Antibody Fv mutants against a PPOX class F420-dependent oxidoreductase

Target, a PPOX class F420-dependent oxidoreductase from Actinomycetota: MAIYENQYVSITTYTKDGSEKNCPIWIVGLDNKELGFTTDSTSWKVRRISHTPRVELRPCDSRGNVVEGTEVVSGFARLVSGHEFQTVHDAVKAKYGFQFSLIVFLGGIKNFFRKVSSSSCGVIITVD

Starting Fv, numbered sequentially along each chain: VH: QVQLVQSGAEVKKPGASVKVSCKASGYTFTSSDINWVRQAPRQGLEWMGMIAMVGLFRRYAQKFKDRVTMTRDTSTSTVYMELSSLRSEDTAVYYCARRRLDDLGYIIIDYWGQGTLVTVSS VL: DIVMTQTPLSLSVTPGQPASISCRSSESLDGFPGNSNLYWYLHKPGQPPQLLIYLVSNRYSGVPDRFSGSGSGTDFTLKISRVEAEDVGVYYCMQSSITPLTFGGGTKVEIK

Backbone model:
């Protein structure tokens, strides 16, 4: 079962001193060995990725509890915008369907009109 | 500014082990991976493996998988490559090299250590 | 493993003249966007290898614009528009699409 076939995945990002931080994400498969997710551009995970691109992924439940015995997927994460963001965004929408559309519709309309480019970013992970 | 400084040359007998160090400076140690590449006399470059500076990720070339161990010490910003059961064909210059994202998000291997000559002879 | 084949094995070039080095991979390096699929390194005597070109055509910081890379799929080329004395050394291509990372056999460039 490929990591991107899970509904939720825990992403491990690292502080500058090497401490791990974990949170659940919606994950998608992209072409080849790439994975993607979208997140708030002001989140701590984005700040951590910007200085330490090494990330690790494990299947989890919606609260971030890791599934025991699953293998860790490791790679480099990069922050993306523009066309690449749209690619990730469309893949997330396709995989998560009405859940995604409802969240974007209800929350994203107001945010979109006021802070279009600063409210979300894409993350692309190149799997080792 | 960015430097990878390796330990000095070593002479070993067949069957022994060697541990080469690579000390990083001038950048955030945890932002990159370290690769090990060697070059035997009159031969090309051969990748041996890599180790991430955070987490548990390591990958070894199949040729060396049973004989190579890569470790790190974050407190000293140093990476180690240990090669065991040495043979004469392991005589080579061993390099460490930094793998990172550039400013545009592209993966590059840009800085290399000065190299460490390991000579295996009876 | 992806085999990288370089030609020629050596070049003897008059200063100021162009040089061209070919690198061919046994498998396509396409389909790995955002990651370096193909790099060029220069290994000068007594120095560690230095990065010249990444992702086929991007010049690394400080590399003179007389160096250029091109290609796609399985066929790649490094060109030096005007060879200078400081360009002497062995040139290697390298792929990073699949581990193990693999290098071409090298092309020795000499003056005279």
């Amino acid at each position: 079962m490929a990591i991107y076939e899970n509904q939720y995945v825990s992403i491990t990002t690292y502080t500058k001193d090497g401490s791990e931080k974990n949170c659940p994400i919606w994950i998608v498969g992209l072409d080849n060995k790439e994975l993607g997710f979208t997140t708030d551009s002001t989140s701590w995970k984005v700040r951590r990725i910007s200085h330490t691109p090494r990330v690790e992924l494990r299947p989890c439940d919606s609260r971030g509890n890791v599934v025991e015995g699953t293998e860790v997927v490791s790679g480099f994460a990069r922050l993306v915008s523009g066309h690449e963001f749209q690619t990730v965004h469309d893949a997330v929408k396709a995989k998560y369907g009405f859940q995604f559309s409802l969240i974007v519709f209800l929350g994203g309309i107001k945010n979109f009109f006021r802070k279009v480019s600063s409210s979300s970013c894409g993350v692309i992970i190149t799997v080792d | 500014q960015v430097q990878l400084v390796q330990s000095g040359a070593e002479v070993k007998k067949p069957g022994a082990s060697v541990k080469v160090s690579c000390k990083a400076s001038g950048y955030t140690f945890t932002s990159s991976d370290i690769n090990w590449v060697r070059q035997a006399p009159r031969q090309g470059l051969e990748w041996m493996g890599m180790i991430a500076m955070v987490g548990l990720f390591r990958r070894y070339a199949q040729k060396f998988k049973d004989r190579v161990t890569m470790t790190r010490d974050t407190s000293t910003s140093t990476v180690y490559m240990e090669l065991s059961s040495l043979r004469s064909e392991d005589t080579a210059v061993y390099y460490c090299a930094r793998r990172r994202l550039d400013d545009l998000g592209y993966i590059i291997i840009d800085y290399w250590g000065q190299g460490t000559l390991v000579t295996v002879s009876s | 493993d992806i085999v990288m084949t370089q030609t020629p094995l050596s070049l003897s070039v008059t200063p100021g003249q162009p040089a061209s080095i070919s690198c061919r991979s046994s498998e396509s390096l396409d389909g790995f966007p955002g990651n370096s699929n193909l790099y060029w390194y220069l290994h000068k005597p007594g120095q560690p290898p230095q990065l010249l070109i990444y992702l086929v055509s991007n010049r690394y910081s400080g590399v003179p614009d007389r160096f250029s890379g091109s290609g796609s799929g399985t066929d790649f080329t490094l060109k030096i528009s005007r060879v200078e004395a400081e360009d002497v050394g062995v040139y290697y291509c390298m792929q990073s699409s699949i581990t193990p990372l693999t290098f071409g056999g090298g092309t020795k460039v000499e003056i005279k």

All structures and effects here come from comparing computed models, and none is measured.

1. Problem: Heavy I107, in CDR-H3, rests against target F76. What does heavy I107->T do? Solution: The mutant is predicted to bind far more weakly, and the starting Fv remains the running best. No reliable pose emerges, but the smaller, polar threonine probably covers the aromatic ring less well than isoleucine.

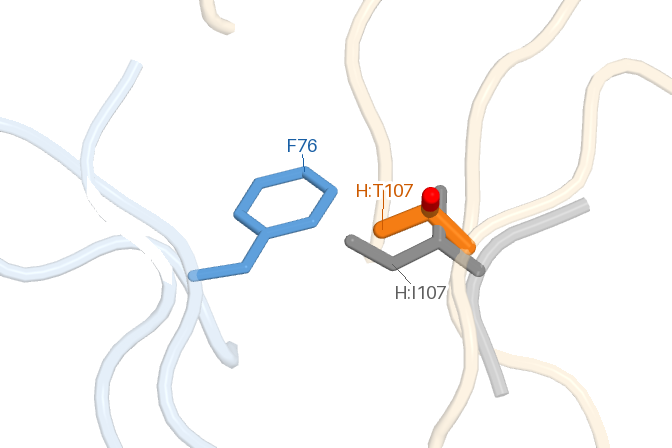
Heavy I107->T beside target F76, with the old side chain in gray, the new one in orange and the target in blue. These views use one predicted model apiece and draw its polar contacts as dashes; some don't hold up in repeat predictions, and the text doesn't count them.

2. Problem: Heavy T30 in CDR-H1 grazes target K16 and T52, while heavy V54 in CDR-H2 nestles against target Y14, T52 and R54. How does heavy T30->Y/V54->Q fare? Solution: The modelled interaction gets much weaker, and both mutations are dropped. The Fv's placement is uncertain. A long, polar glutamine may suit the valine's niche poorly, though either change could be responsible.

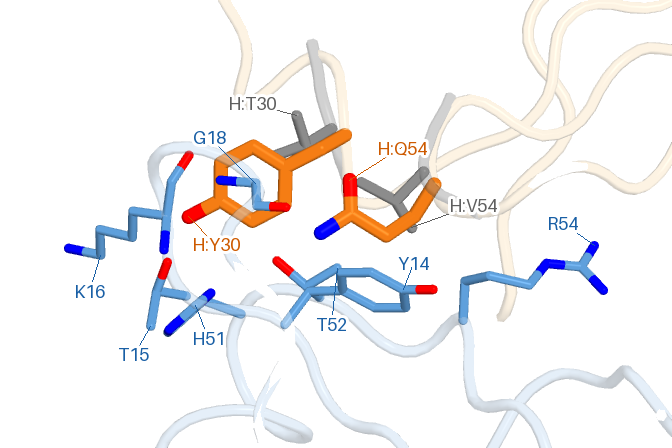
Heavy T30->Y/V54->Q laid onto the earlier pose, near target Y14, K16, T52 and R54.

3. Problem: Heavy T30 lies at the edge of target K16 and T52, and heavy L56 in CDR-H2 just reaches target E56. What follows from heavy T30->Y/L56->Y? Solution: Predicted binding is weaker, so the running best stands. Two bulky rings may be hard to fit at the rim of the site, but there is no dependable pose to show it.

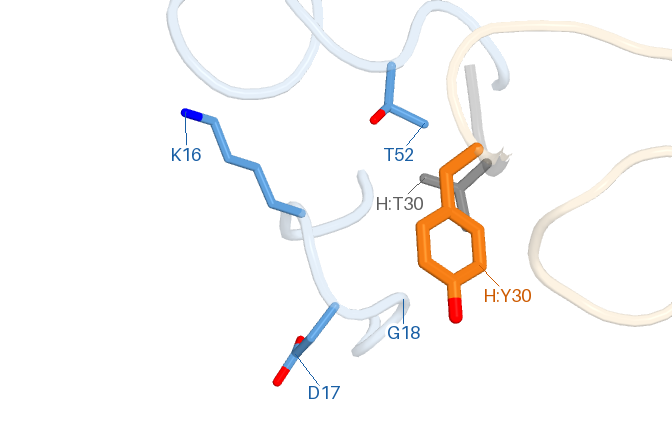
Heavy T30->Y with target K16, D17, G18 and T52.

4. Problem: Heavy L101 in CDR-H3 lies against target P53, F76 and R78, whereas light P33 in CDR-L1 has no consistent partner. What is the effect of heavy L101->D/light P33->L? Solution: The pair is predicted to bind much more weakly and is discarded. Its contacts are unresolved. Burying a carboxylate against proline and phenylalanine is a plausible cost, even with arginine nearby, although the light mutation may contribute.

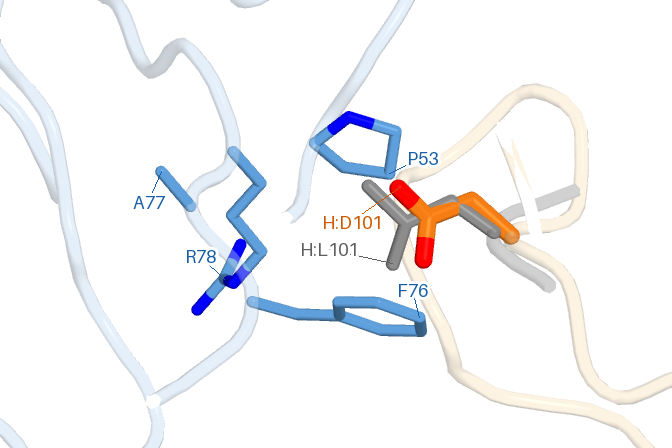
Heavy L101->D overlaid on the earlier pose, with target P53, F76, A77 and R78.

5. Problem: Heavy G55 in CDR-H2 skims target Y14 and E56, and light P33 makes no lasting contact. How does heavy G55->W/light P33->N compare? Solution: The modelled interaction weakens sharply, and neither mutation is kept. The complex has no trustworthy arrangement. Tryptophan may crowd the target where glycine needs little room, but losing the proline could also matter.

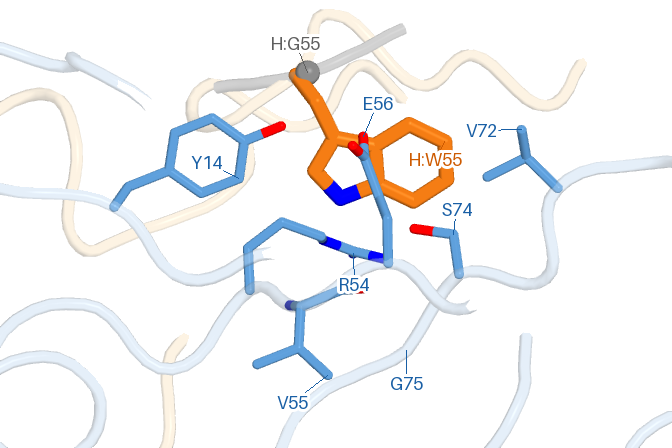
Heavy G55->W set on the earlier pose, among target Y14, R54, E56 and S74.

6. Problem: Heavy R99 in CDR-H3 leans on target F76 and forms a salt bridge with target D128, but sits near the positive target R54. What happens with heavy R99->Y? Solution: Predicted binding is about the same, and the running best keeps arginine. Tyrosine still meets target F76. Heavy T30 gains a hydrogen bond to the backbone of target K16, while heavy I107 loses its packing against target F76. Relief of charge repulsion may help offset the lost salt bridge.

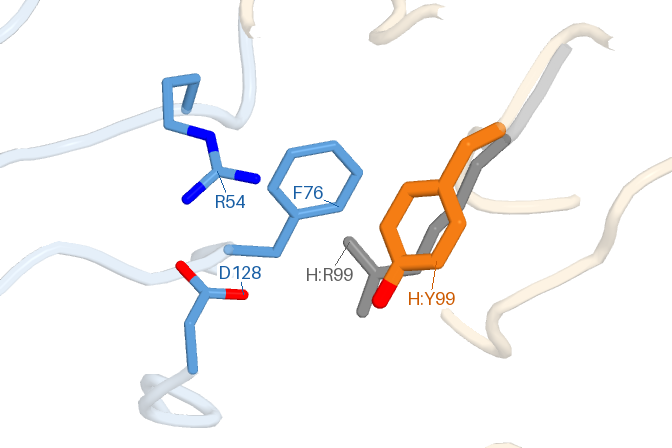
Heavy R99->Y with target R54, F76 and D128.

7. Problem: Heavy V54 sits among target Y14, T52 and R54. What does heavy V54->W do on its own? Solution: This mutant is predicted to bind far more weakly, so valine stays. No clear pose is found. Together with the earlier glutamine mutant, the result suggests a niche sized for a compact, nonpolar side chain.

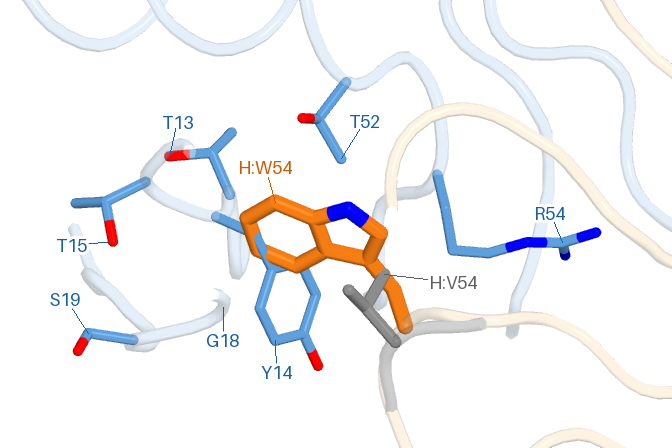
Heavy V54->W placed on the earlier pose, near target Y14, T52 and R54.

8. Problem: Heavy S31 in CDR-H1 brushes target H51, T52 and P53, and heavy I107 contacts target F76. How does heavy S31->T/I107->M turn out? Solution: The modelled interaction gets much weaker, and the pair is set aside. The new contacts are uncertain. Flexible methionine may lack the shape that branched isoleucine offers the ring, or the added methyl at heavy 31 may interfere.

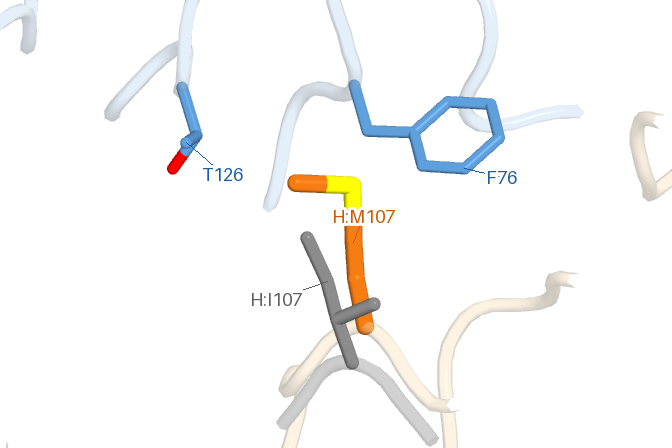
Heavy I107->M beside target F76 and T126.

9. Problem: Heavy T30 makes glancing contact with target K16 and T52, as heavy G55 does with target Y14 and E56. What comes of heavy T30->W/G55->W? Solution: Predicted binding is far weaker, leaving the running best unchanged. The Fv cannot be placed reliably. Both mutants with tryptophan at heavy 55 fall steeply, which suggests crowding there, although neither isolates it.

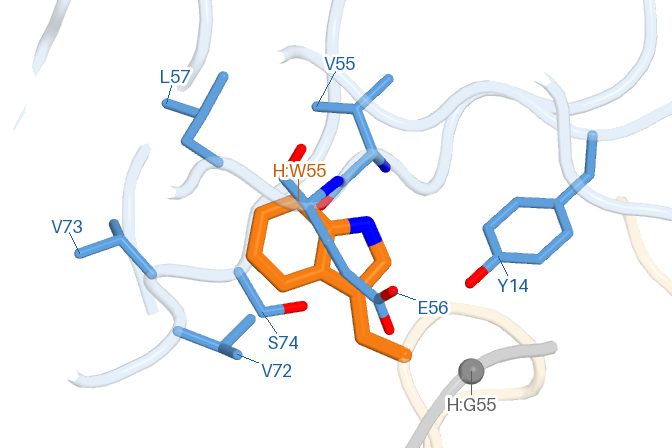
Heavy G55->W superposed on the earlier pose, with target Y14, E56, V72 and S74.

10. Problem: Heavy L56 only grazes target E56. What does heavy L56->F change? Solution: The mutant is predicted to bind more weakly and is not retained. Its pose is unsettled. Like the earlier tyrosine, phenylalanine probably adds bulk without offering the glutamate a complementary charge.

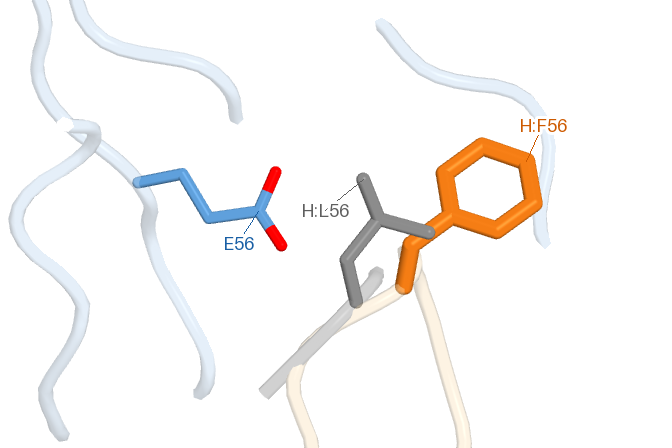
Heavy L56->F next to target E56.

11. Problem: Heavy G55 lies just within reach of target Y14 and E56. How does heavy G55->M fare? Solution: The modelled interaction gets weaker, so glycine stays. There is no firm pose to inspect. Since even a flexible side chain is costly, the loop may need glycine's small size or its unusual backbone angles.

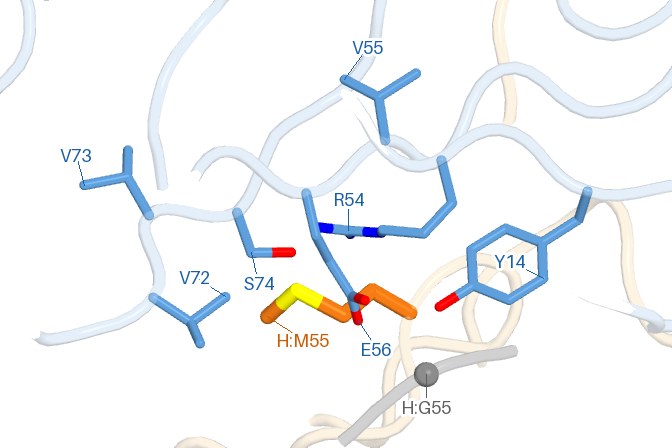
Heavy G55->M laid onto the earlier pose, near target Y14, R54, E56 and V72.

12. Problem: Heavy L56 skims target E56, and its neighbour heavy F57 lies across target R54, S74 and D128. What results from heavy L56->I/F57->D? Solution: The Fv is predicted to bind much more weakly, and both changes are dropped. Its placement is doubtful. Aspartate removes a broad packing surface and may repel target D128, though isoleucine's share is unknown.

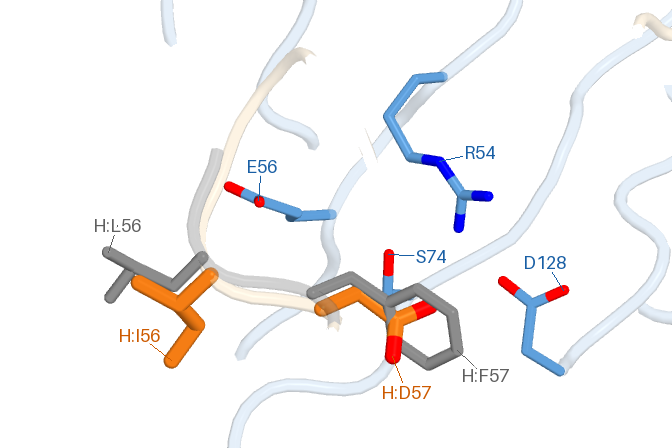
Heavy L56->I/F57->D overlaid on the earlier pose, with target R54, E56, S74 and D128.

13. Problem: Heavy G105 in CDR-H3 lightly touches target R78. What is the effect of heavy G105->L? Solution: The modelled interaction becomes far weaker, and glycine is retained. No convincing pose emerges. Leucine may collide with the arginine or disturb a loop shape that depends on glycine.

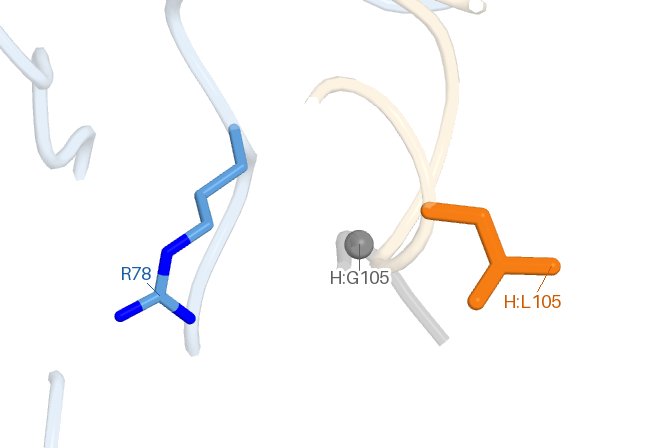
Heavy G105->L set on the earlier pose, beside target R78.

14. Problem: In CDR-H2, heavy M50 rests on target D128, and heavy F57 covers target R54, S74 and D128. How does heavy M50->H/F57->R compare? Solution: Predicted binding is weaker, so the starting Fv is still the running best. The new contacts cannot be assigned. Arginine could pair with target D128 but might also repel target R54, and either mutation may sacrifice packing.

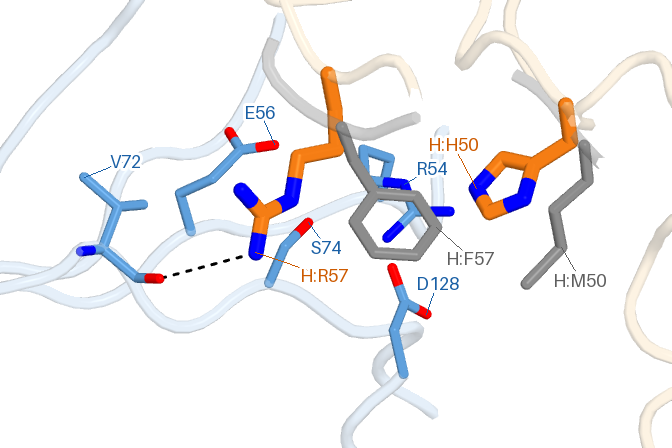
Heavy M50->H/F57->R with target R54, E56, S74 and D128.

15. Problem: Heavy L56 has marginal contact with target E56, and light I98 in CDR-L3 has no regular partner on the target. What does heavy L56->R/light I98->T do? Solution: The mutant is predicted to bind far more tightly and becomes the running best, carrying both mutations forward. Heavy R56 makes a salt bridge and a backbone hydrogen bond with target E56. Elsewhere, heavy T30 settles against target T52, and light F32 against target D31. Light T98 still has no consistent contact, so the new charge pair is the likelier cause, although the arginine is not tested alone.

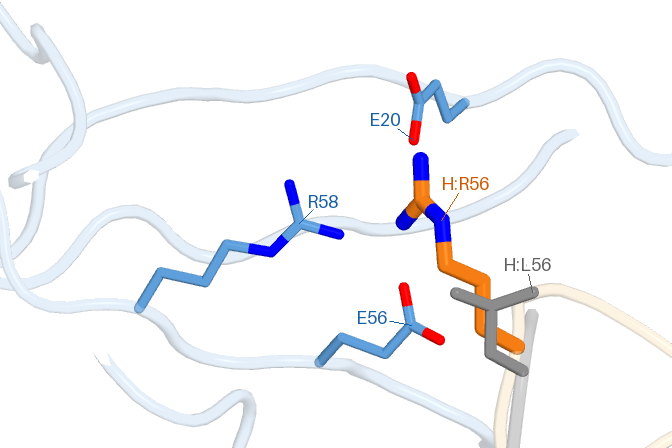
Heavy L56->R with target E20, E56 and R58.

16. Problem: In the running best, light F32 of CDR-L1 rests against target D31 and N32. What follows from light F32->R? Solution: The modelled interaction gets stronger, and this mutant takes over as the running best. Arginine exchanges that packing for a salt bridge with target E34. It also approaches the positive target R78, but the attraction apparently outweighs the repulsion. A charged side chain probably suits this polar patch better than a phenyl ring.

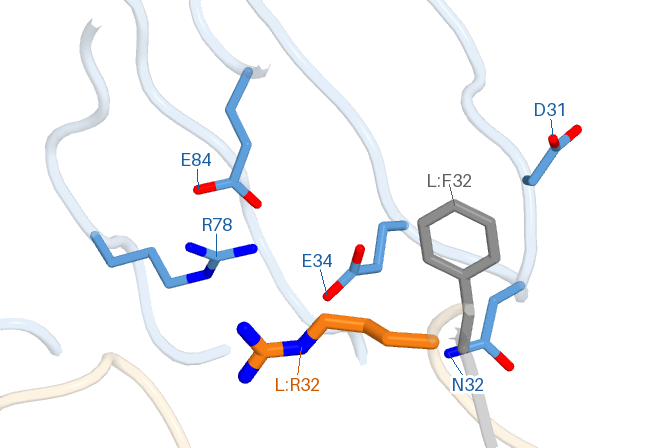
Light F32->R with target D31, N32, E34, R78 and E84.

17. Problem: Light G31 brushes target N32, while light R32 pairs with target E34 near target R78. How does light G31->Y/R32->N fare? Solution: It is predicted to bind more weakly than the running best and is not adopted. Light Y31 now packs against target N32, but light N32 only grazes that residue, and the salt bridge is gone. The added packing probably cannot replace the charge pair, though the two mutations are not separated.

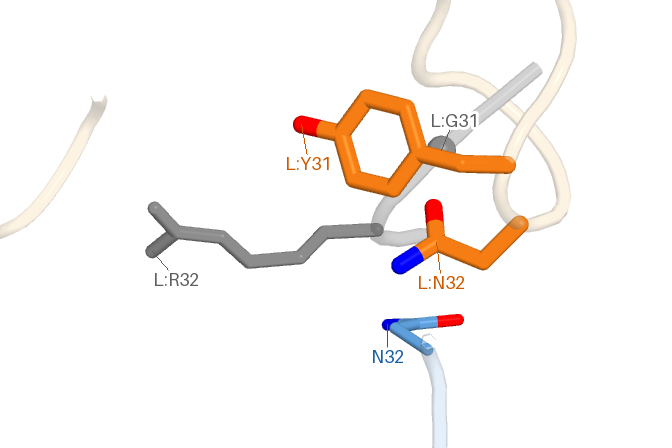
Light G31->Y/R32->N near target N32, with the old binder laid onto the new pose.

The overall best is mutant 16, which carries heavy L56->R/light F32->R/light I98->T. It is predicted to bind far more tightly than the starting Fv, and its interface is modelled with confidence.

Its sequence: VH: QVQLVQSGAEVKKPGASVKVSCKASGYTFTSSDINWVRQAPRQGLEWMGMIAMVGRFRRYAQKFKDRVTMTRDTSTSTVYMELSSLRSEDTAVYYCARRRLDDLGYIIIDYWGQGTLVTVSS VL: DIVMTQTPLSLSVTPGQPASISCRSSESLDGRPGNSNLYWYLHKPGQPPQLLIYLVSNRYSGVPDRFSGSGSGTDFTLKISRVEAEDVGVYYCMQSSTTPLTFGGGTKVEIK

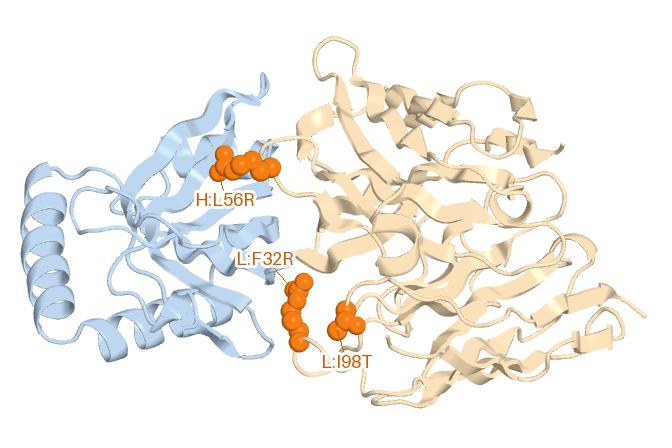
The whole final complex, with the target in pale blue, the binder in pale orange and the side chains that differ from the start as orange spheres.

The predictions favor a closely fitted nonpolar core with well-placed charges around it. Heavy L101 and I107 supply branched aliphatic side chains against target F76. Small heavy A52, compact heavy V54 and aromatic heavy F57 surround target R54, whose charge is met by the acidic heavy D33. Heavy T30 adds packing against target K16 and T52 and a hydrogen bond to the latter.

Opposite the target's glutamates, the predictions favor arginine: heavy R56 reaches target E20 and E56 in the final model, and light R32 pairs with target E34. Heavy R99 pairs with target D128, although tyrosine serves about equally well at that position. Light T98 has no demonstrated role.

The predictions argue against enlarging heavy V54, adding bulk at heavy G55 or G105, placing an aromatic ring at heavy 56 or putting threonine at heavy 107. On the less direct evidence of paired mutations, they also disfavor aspartate at heavy 57 or 101, large rings at heavy 30 and loss of the positive charge at light 32.